Designing a minibinder against tRNA dimethylallyltransferase

How can a small protein settle onto a surface where long, positively charged arginines and lysines lie among leucines, alanines and aromatic rings? Covering the nonpolar groups tends to pay, but stripping water from the charges beside them is costly. That is the problem posed by this site on tRNA dimethylallyltransferase from Verrucomicrobiae.

Target sequence: MIESLQPIYLSGQTGSGKTAIAVELATQLGNVEIVNADAYQIYQGMPILSAAPAKNEKRHVPHHLFEFLPPSEECDAARFARVAKAKIEEVRSRGNVPLVVGGSGLYLKAITHGLAPTPKGDPDLRAELDQFSLEELVEKYQQTDPEGAETTNLKNRRYVTRNLEISILAGQPASQLKQSWENDAPNITAFYLQRERADIYDRINRRTTLMFEAGVVDEVAKLKELSNTAEKAIGIREIRSLLAGEIDEETCIEAIRTITRRYAKRQETWFKREDAFVPIPVAPDDAVDSVVERILSALQS

Starting binder sequence: MTVEEQMRQILSELNPNPEFEYELWALKDEEDGEYDFYFEMNDPSIDKIDEVFAESLEEFREFLKKLLA

This is the structural model for those sequences.
Amino acid sequence: MIESLQPIYLSGQTGSGKTAIAVELATQLGNVEIVNADAYQIYQGMPILSAAPAKNEKRHVPHHLFEFLPPSEECDAARFARVAKAKIEEVRSRGNVPLVVGGSGLYLKAITHGLAPTPKGDPDLRAELDQFSLEELVEKYQQTDPEGAETTNLKNRRYVTRNLEISILAGQPASQLKQSWENDAPNITAFYLQRERADIYDRINRRTTLMFEAGVVDEVAKLKELSNTAEKAIGIREIRSLLAGEIDEETCIEAIRTITRRYAKRQETWFKREDAFVPIPVAPDDAVDSVVERILSALQS
Amino acid sequence: MTVEEQMRQILSELNPNPEFEYELWALKDEEDGEYDFYFEMNDPSIDKIDEVFAESLEEFREFLKKLLA
């Protein structure tokens, strides 16, 4: 029984099998809802390209934050974290456990480590503060937030200005606001699906061919205006070059395979430093149920 | 000079006085013996979080320059 309703985080490289494992895990646990943490599966209109889970893959498990954002809108890690945290709390408010699934290390870090609930920058206030010397700002900061001033690099004008700005806008010392948030820092329950690189690359190469068979070229052809963040989705530029006649299909497929394998290396580099994610080894022939049993066993530890 | 010191030198050349928080590291790839390079930044004053991944120092410089532009 997951009595605290704390989120469970399930991560892995592109091609690792996260979708099937997440759905089976959610099914066996009961009272679980899946929340997306993949940077490109958030966008409408590109489910083939992003490998967003199909309806039959979701089974009867509620899925959130898949295909919800128009691709004309920007979504960086900061925006994503705000939206995801709100959804996580919504799931918990229903008495259910959020299962957060994705391979975007930066997005997961933004959720799990949290951003302090500090106000956004205020251009008018910043302009006012910029009129003071650093010595004057340090004096104001020390009066406003003496505890914070003892631990801040007072030679760094930007840090002094920002902490003073936070204190003014929040109506309380910035250090007190941040300390309250840090004291609630999560002890996370997180797993990383670990496949051998050759296995991941083989799965990526096969998936790329299947995308073209499923109609990814037509899918991309229908996309219109893309935000700067949506435009970075793997395959957009390559398929647009194909549609423009600049490359042939074989060249396009191999370019996408190469970029996708590179993304998988990026994910691996990130997770190798992350001690909070417990590795779950996955062999090429492992059944989904076997992997889920390993995760369930690790949850009971 | 370590690989991470070289990464820091590249950052210094592109932005000698960064006004954002950042973290960077390099990991040796056990299959090809070459380093992979990772950089992430957080600038809360403009609500921006971003990253760079590269497979060579030349590539790291190119991608970091584009990010910081």

All structures and binding outcomes here are computed by a model, not measured. Each step alters the parent sequence, meaning the best design so far, and is compared with it. The binder has 69 residues, and every target residue discussed is numbered above that.

1. Problem: What follows from p.Asp36Lys in the binder's second strand? Solution: The variant is a far poorer predicted binder and is dropped. Asp36 forms a salt bridge with target Lys265, whereas with Lys36 the binder cannot be placed reliably. Repulsion between the two lysines is a likely cause.

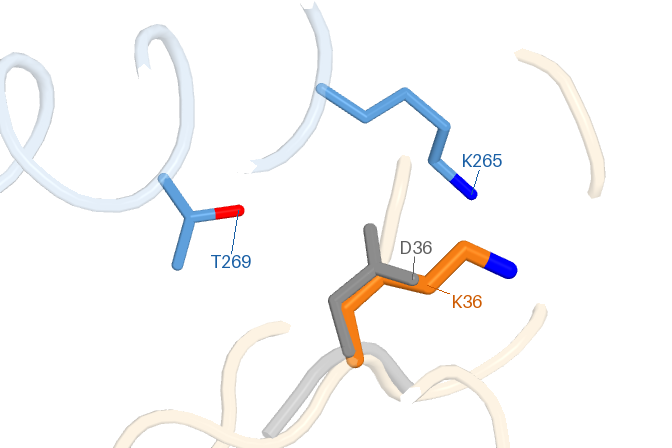
The p.Asp36Lys variant is overlaid on the parent pose, with the old side chain gray, the new one orange, and target Lys265 and Thr269 blue. Here and below, any dashes link polar atoms that lie close in one sampled model; the discussion ignores those that don't recur across predictions.

2. Problem: How does p.Glu40Lys, further along that strand, fare? Solution: It is predicted to weaken binding, so the parent sequence stays. Glu40 rests against target Leu106 and pairs with Lys109, while the variant yields no trustworthy arrangement. Reversing the charge probably turns that attraction into repulsion.

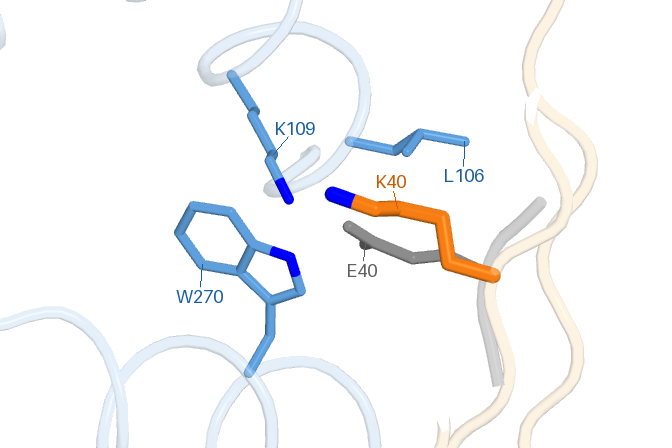
The p.Glu40Lys variant is overlaid on the parent pose near target Leu106, Lys109 and Trp270.

3. Problem: What does p.Glu19Asp/p.Leu27Gln do, in a loop and the first strand respectively? Solution: It gives a better predicted binder, which becomes the parent sequence. The binder shifts, and residue 19 exchanges target Arg158 for Thr152 and Tyr159. Gln27 keeps the leucine's contact with target Thr269 but leaves Lys272. Binder Glu23 gains packing against Glu182, and Glu40 against Lys109 and Trp181. A polar amide may suit these charged surroundings better than leucine, but neither change can be credited alone.

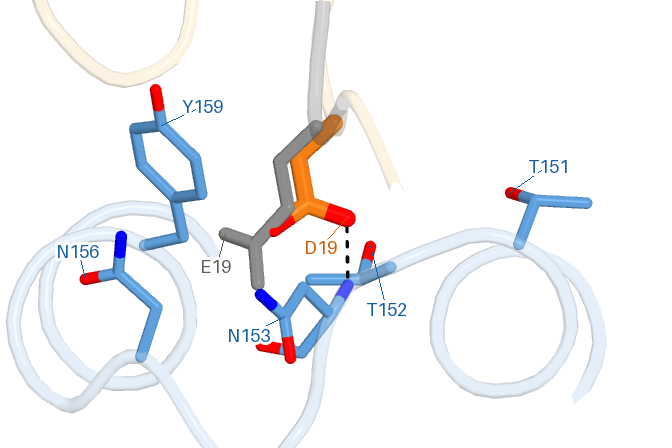
The p.Glu19Asp change appears in the new pose with target Thr152, Asn153 and Tyr159.

4. Problem: What is the effect of p.Lys48Leu in the third strand? Solution: The change is predicted to be deleterious and is set aside. Lys48 has no consistent partner, and Leu48 only grazes target Arg158. Binder Tyr38 gains a hydrogen bond to Thr269, but Gln27 loses that threonine and Glu23 loses its salt bridge to Lys109. The cost therefore seems indirect.

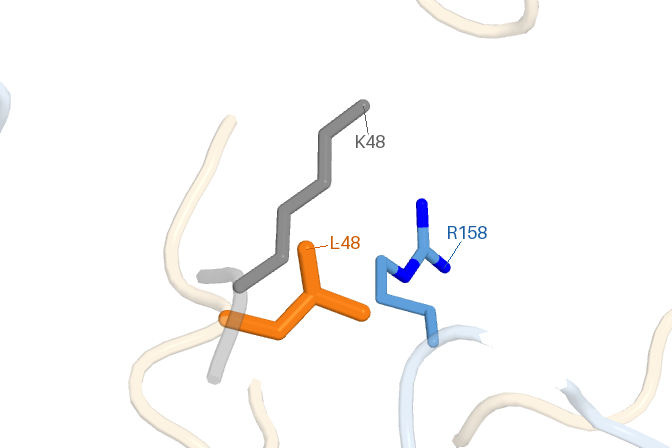
The p.Lys48Leu change appears in the new pose beside target Arg158.

5. Problem: What happens when p.Glu40Asp shortens an acid in the second strand? Solution: Predicted binding weakens greatly, and glutamate stays. Glu40 touches target Leu106, pairs with Lys109 and hydrogen bonds to Trp181 and Trp270. Asp40 trades all this for a salt bridge to Arg266, and binder Glu23 also loses Lys109. Together with step 2, this suggests that the position needs both negative charge and glutamate's reach.

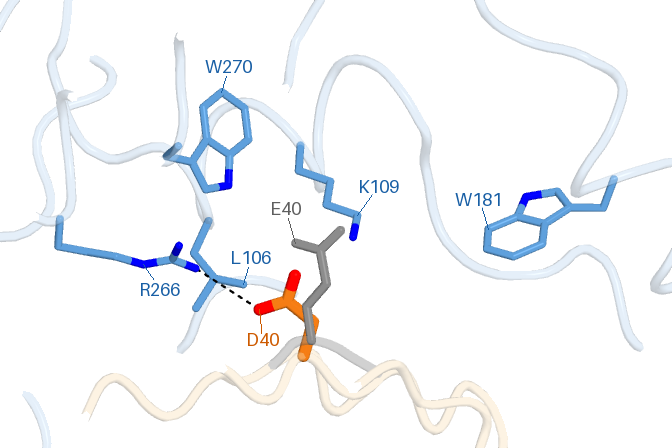
Target Leu106, Lys109, Trp181, Arg266 and Trp270 are drawn around p.Glu40Asp.

6. Problem: How does p.Trp25Phe in the first strand compare? Solution: It is a poorer predicted binder and is not kept. Trp25 lies against target Thr269, Trp270 and Arg273, and the smaller ring loses Trp270. Elsewhere, binder Asp50 gains a salt bridge to Lys232 while Asp47 loses one to Arg82. The broad indole probably covers this target helix more fully.

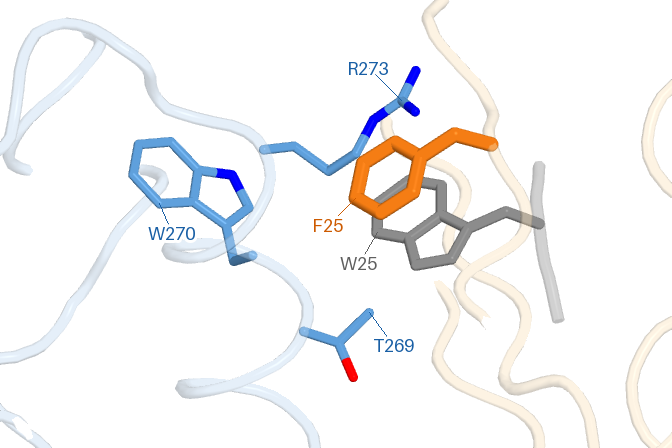
The p.Trp25Phe change is shown with target Thr269, Trp270 and Arg273.

7. Problem: What comes of p.Ile46Gly in the loop before the third strand? Solution: It is predicted to be strongly deleterious, so isoleucine remains. Ile46 has no persistent target contact, yet the variant cannot be positioned with confidence. Contacts do not explain this, although glycine may loosen the loop or remove packing within the binder.

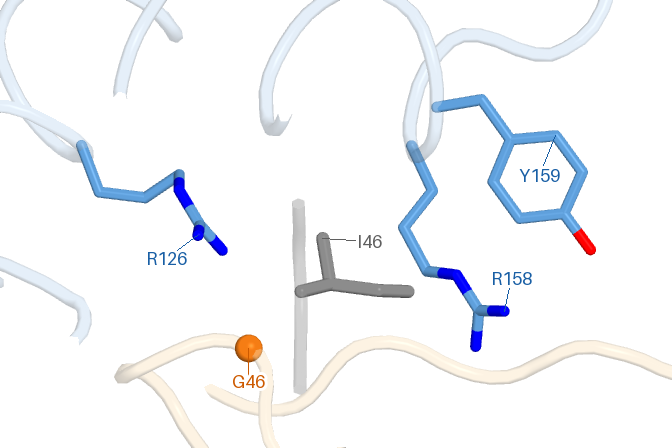
Target Arg126, Arg158 and Tyr159 are drawn with p.Ile46Gly.

8. Problem: What does p.Phe20Leu do in the loop before the first strand? Solution: It is predicted to be neutral, and the parent sequence stands. Phe20 only brushes target Tyr159, and Leu20 has no regular partner. Binder Asn17 and Pro18 gain contacts with Arg158 and Tyr159 respectively, while Ser45 loses packing against Arg162. The phenyl ring appears to contribute little.

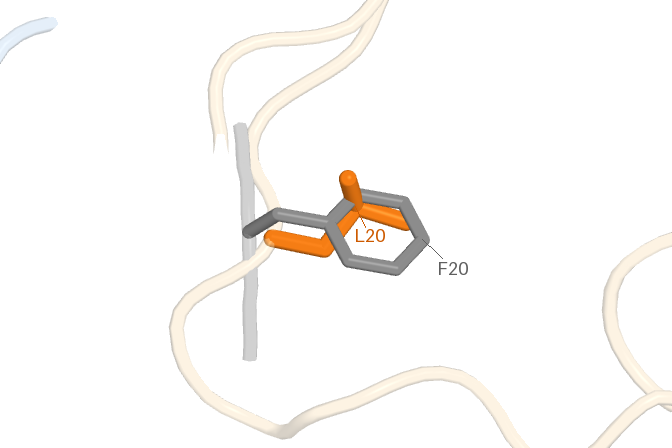
The p.Phe20Leu change appears in the new pose, with no target residue near enough to draw.

9. Problem: How does the design respond to p.Tyr22His in the first strand? Solution: The change is predicted to strengthen binding and is carried forward. Tyr22 makes only glancing contact with target Glu182, and His22 holds no lasting contact. Binder Asp36 also loses its salt bridge to Lys265. These contacts leave the improvement unexplained.

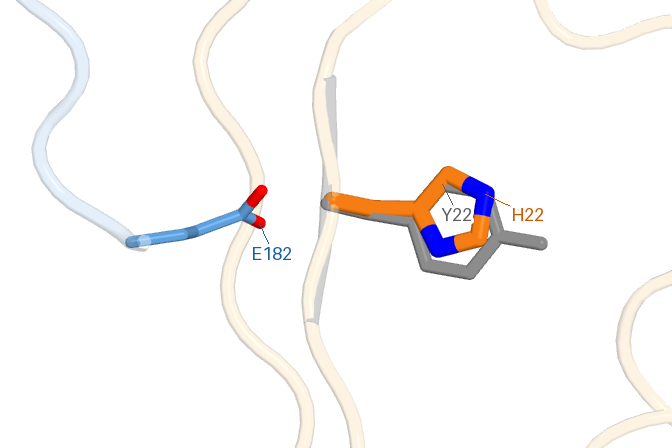
The p.Tyr22His change appears in the new pose with target Glu182.

10. Problem: What results from p.Asp36Ser in the second strand? Solution: This is a better predicted binder and the new parent sequence. Asp36 by now packs against and hydrogen bonds to target Thr269, which Ser36 scarcely reaches. The binder shifts, bringing its Phe53 against that threonine. A small neutral side chain may allow this resettling, and the penalty in step 1 probably owes more to adding lysine than to removing the acid.

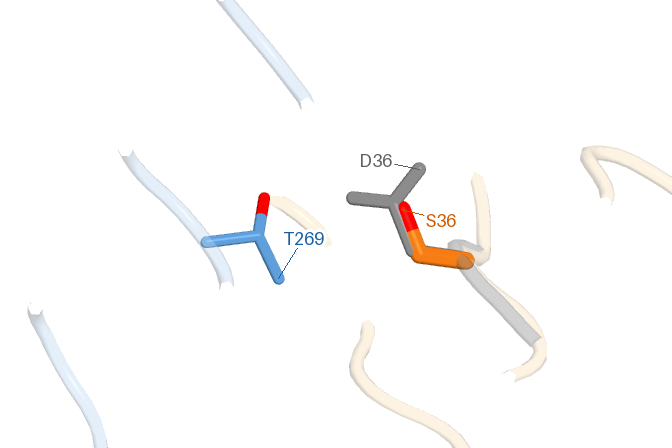
The p.Asp36Ser change appears in the new pose beside target Thr269.

11. Problem: How does p.Ser45Lys/p.Phe53Tyr, in a loop and the third strand, turn out? Solution: The pair is predicted to weaken binding and is discarded. Lys45 keeps the backbone hydrogen bond to target Arg162 and adds packing there. Phe53 contacts target Arg266, Thr269 and Trp270, but Tyr53 retains only Arg266. Among other rearrangements, binder Gln27 and Tyr38 lose hydrogen bonds to the same helix. The hydroxyl may fit poorly, or the lysine may be repelled, and this step cannot separate the two.

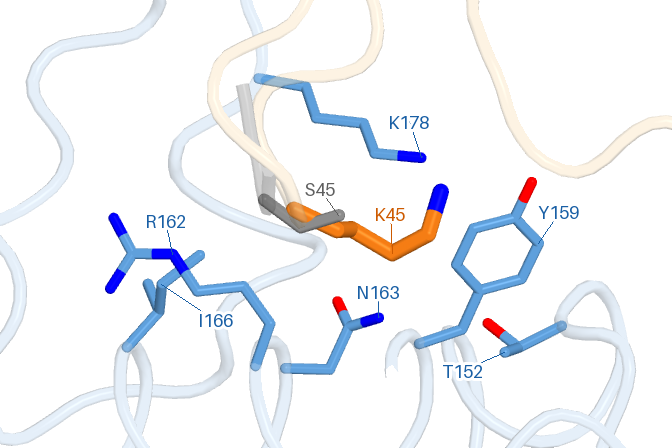
The p.Ser45Lys change is shown with target Tyr159, Arg162, Ile166 and Lys178.

12. Problem: What is the outcome of p.Asn42Tyr in the second strand? Solution: Predicted binding is about the same, so asparagine stays. Both side chains touch target Ser180 and Trp181. Tyrosine adds Leu115 and hydrogen bonds to the backbone of Ala116 instead of Ser180. The two arrangements seem to be of similar worth.

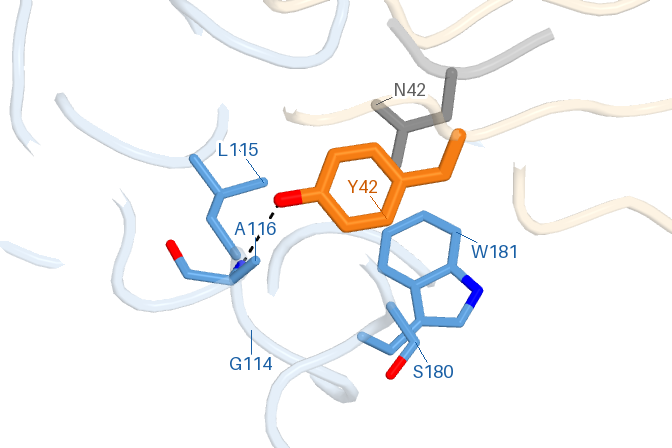
Target Leu115, Ala116, Ser180 and Trp181 are drawn around p.Asn42Tyr.

13. Problem: What follows from p.Pro18Arg/p.Tyr38Glu, in a loop and the second strand? Solution: The result is a much poorer predicted binder, and neither change is kept. Residue 18 has no stable target partner in either form. Tyr38 packs against and hydrogen bonds to target Trp270, whereas Glu38 merely skims Thr269. The binder shifts and its Phe53 also leaves Trp270, although Glu40 gains a hydrogen bond there. Lost aromatic packing is a plausible cause, but replacing a rigid proline with a positive residue may matter too.

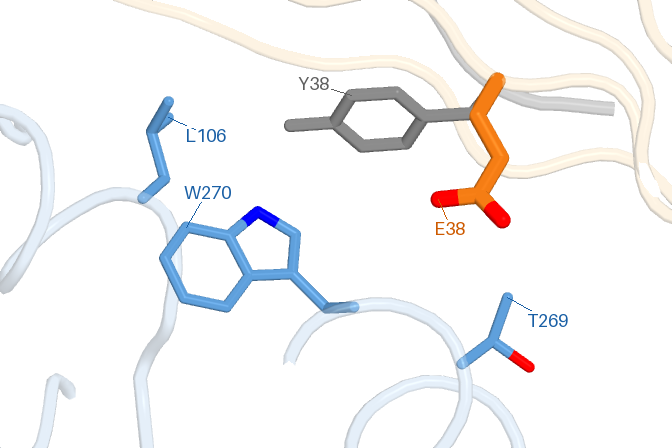
The p.Tyr38Glu change is shown with target Leu106, Thr269 and Trp270.

14. Problem: What happens when p.Glu34Gln removes a charge from the second strand? Solution: The change is predicted to be neutral and is not adopted. Acid and amide alike make only marginal contact with target Lys265, so the charge probably counts for little in this pose.

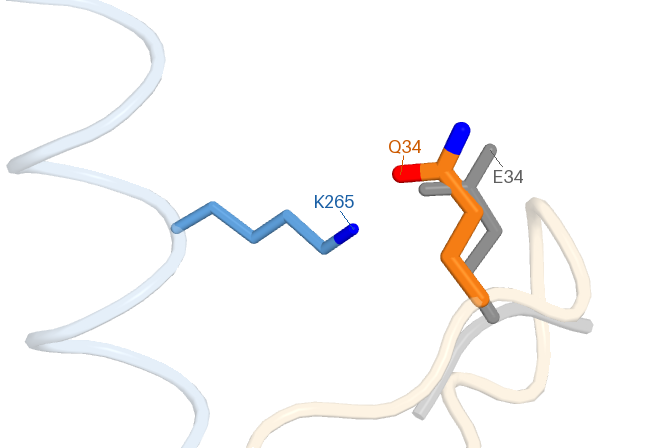
Target Lys265 is drawn beside p.Glu34Gln.

15. Problem: How does p.Asp19Glu, which restores the original loop residue, fare? Solution: Predicted binding is essentially unchanged, and Asp19 stays. Both acids touch target Tyr159. Glutamate also reaches Thr152 and Asn153, hydrogen bonding to the latter's backbone, to no evident benefit. This hints that Gln27 matters more in step 3, though the surrounding sequence now differs.

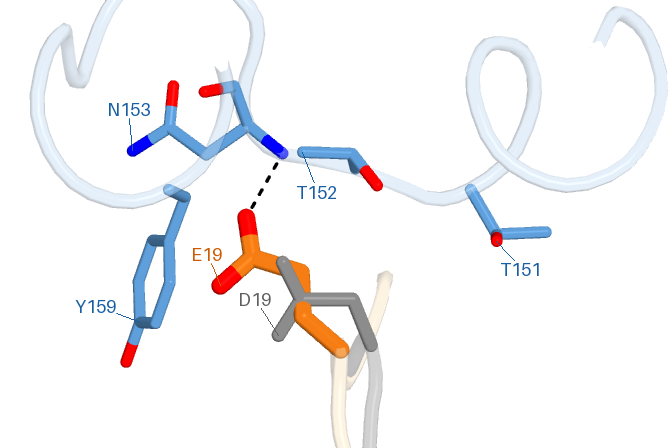
The p.Asp19Glu change is shown with target Thr152, Asn153 and Tyr159.

16. Problem: What does p.Arg8Glu do in the first helix? Solution: It is predicted to be beneficial and is kept. Arg8 has no steady partner, whereas Glu8 lies against target Tyr159 and hydrogen bonds to it. As the binder shifts, its Asp19 pairs with Arg126, and the backbones of Pro18 and Asp19 hydrogen bond to Arg126 and Arg162 respectively. Binder Ile49 leaves Trp181, and Phe53 leaves Thr269. Reversing the charge plausibly lets this side of the binder approach an arginine-rich patch.

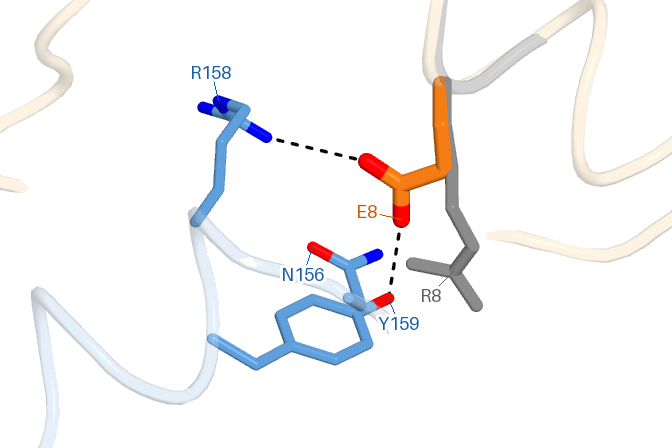
The p.Arg8Glu change appears in the new pose with target Asn156, Arg158 and Tyr159.

The best design overall carries p.Arg8Glu/p.Glu19Asp/p.Tyr22His/p.Leu27Gln/p.Asp36Ser. It is a far better predicted binder than the starting design, and its interface is modelled with confidence.

Final binder sequence: MTVEEQMEQILSELNPNPDFEHELWAQKDEEDGEYSFYFEMNDPSIDKIDEVFAESLEEFREFLKKLLA

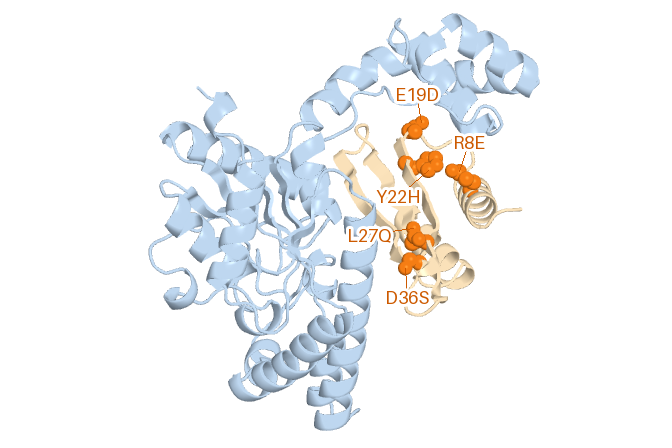
The whole final complex shows the target in pale blue and the binder in pale orange, with side chains that differ from the start as orange spheres.

Against this target, the predictions favor nonpolar and aromatic side chains on the binder's strands, bordered by acids. Tryptophan is preferred at binder position 25, against target Thr269 and Arg273. Binder Tyr38 and Phe53 cover Trp270 and seem worth keeping, although each is altered only alongside another change. Binder Ile49, which is never varied, occupies a nonpolar patch around Ala77, Leu106 and Leu115.

Among the binder's polar positions, the predictions favor glutamate at 40, facing target Lys109, and at 8, facing Tyr159. Either acid serves at 19 where they are compared. Serine is favored at 36, histidine at 22 and, less certainly, glutamine at 27. The untested binder acids Glu23, Asp29, Asp47 and Glu55 pair with target Lys109, Arg197, Arg82 and Arg262 respectively, while positions 20, 34 and 42 tolerate the alternatives tried.

The predictions disfavor lysine at binder positions 36 and 40, a shorter acid at 40 and phenylalanine at 25. They also disfavor glycine at 46 and leucine at 48, so a residue without a target partner is not necessarily free to change.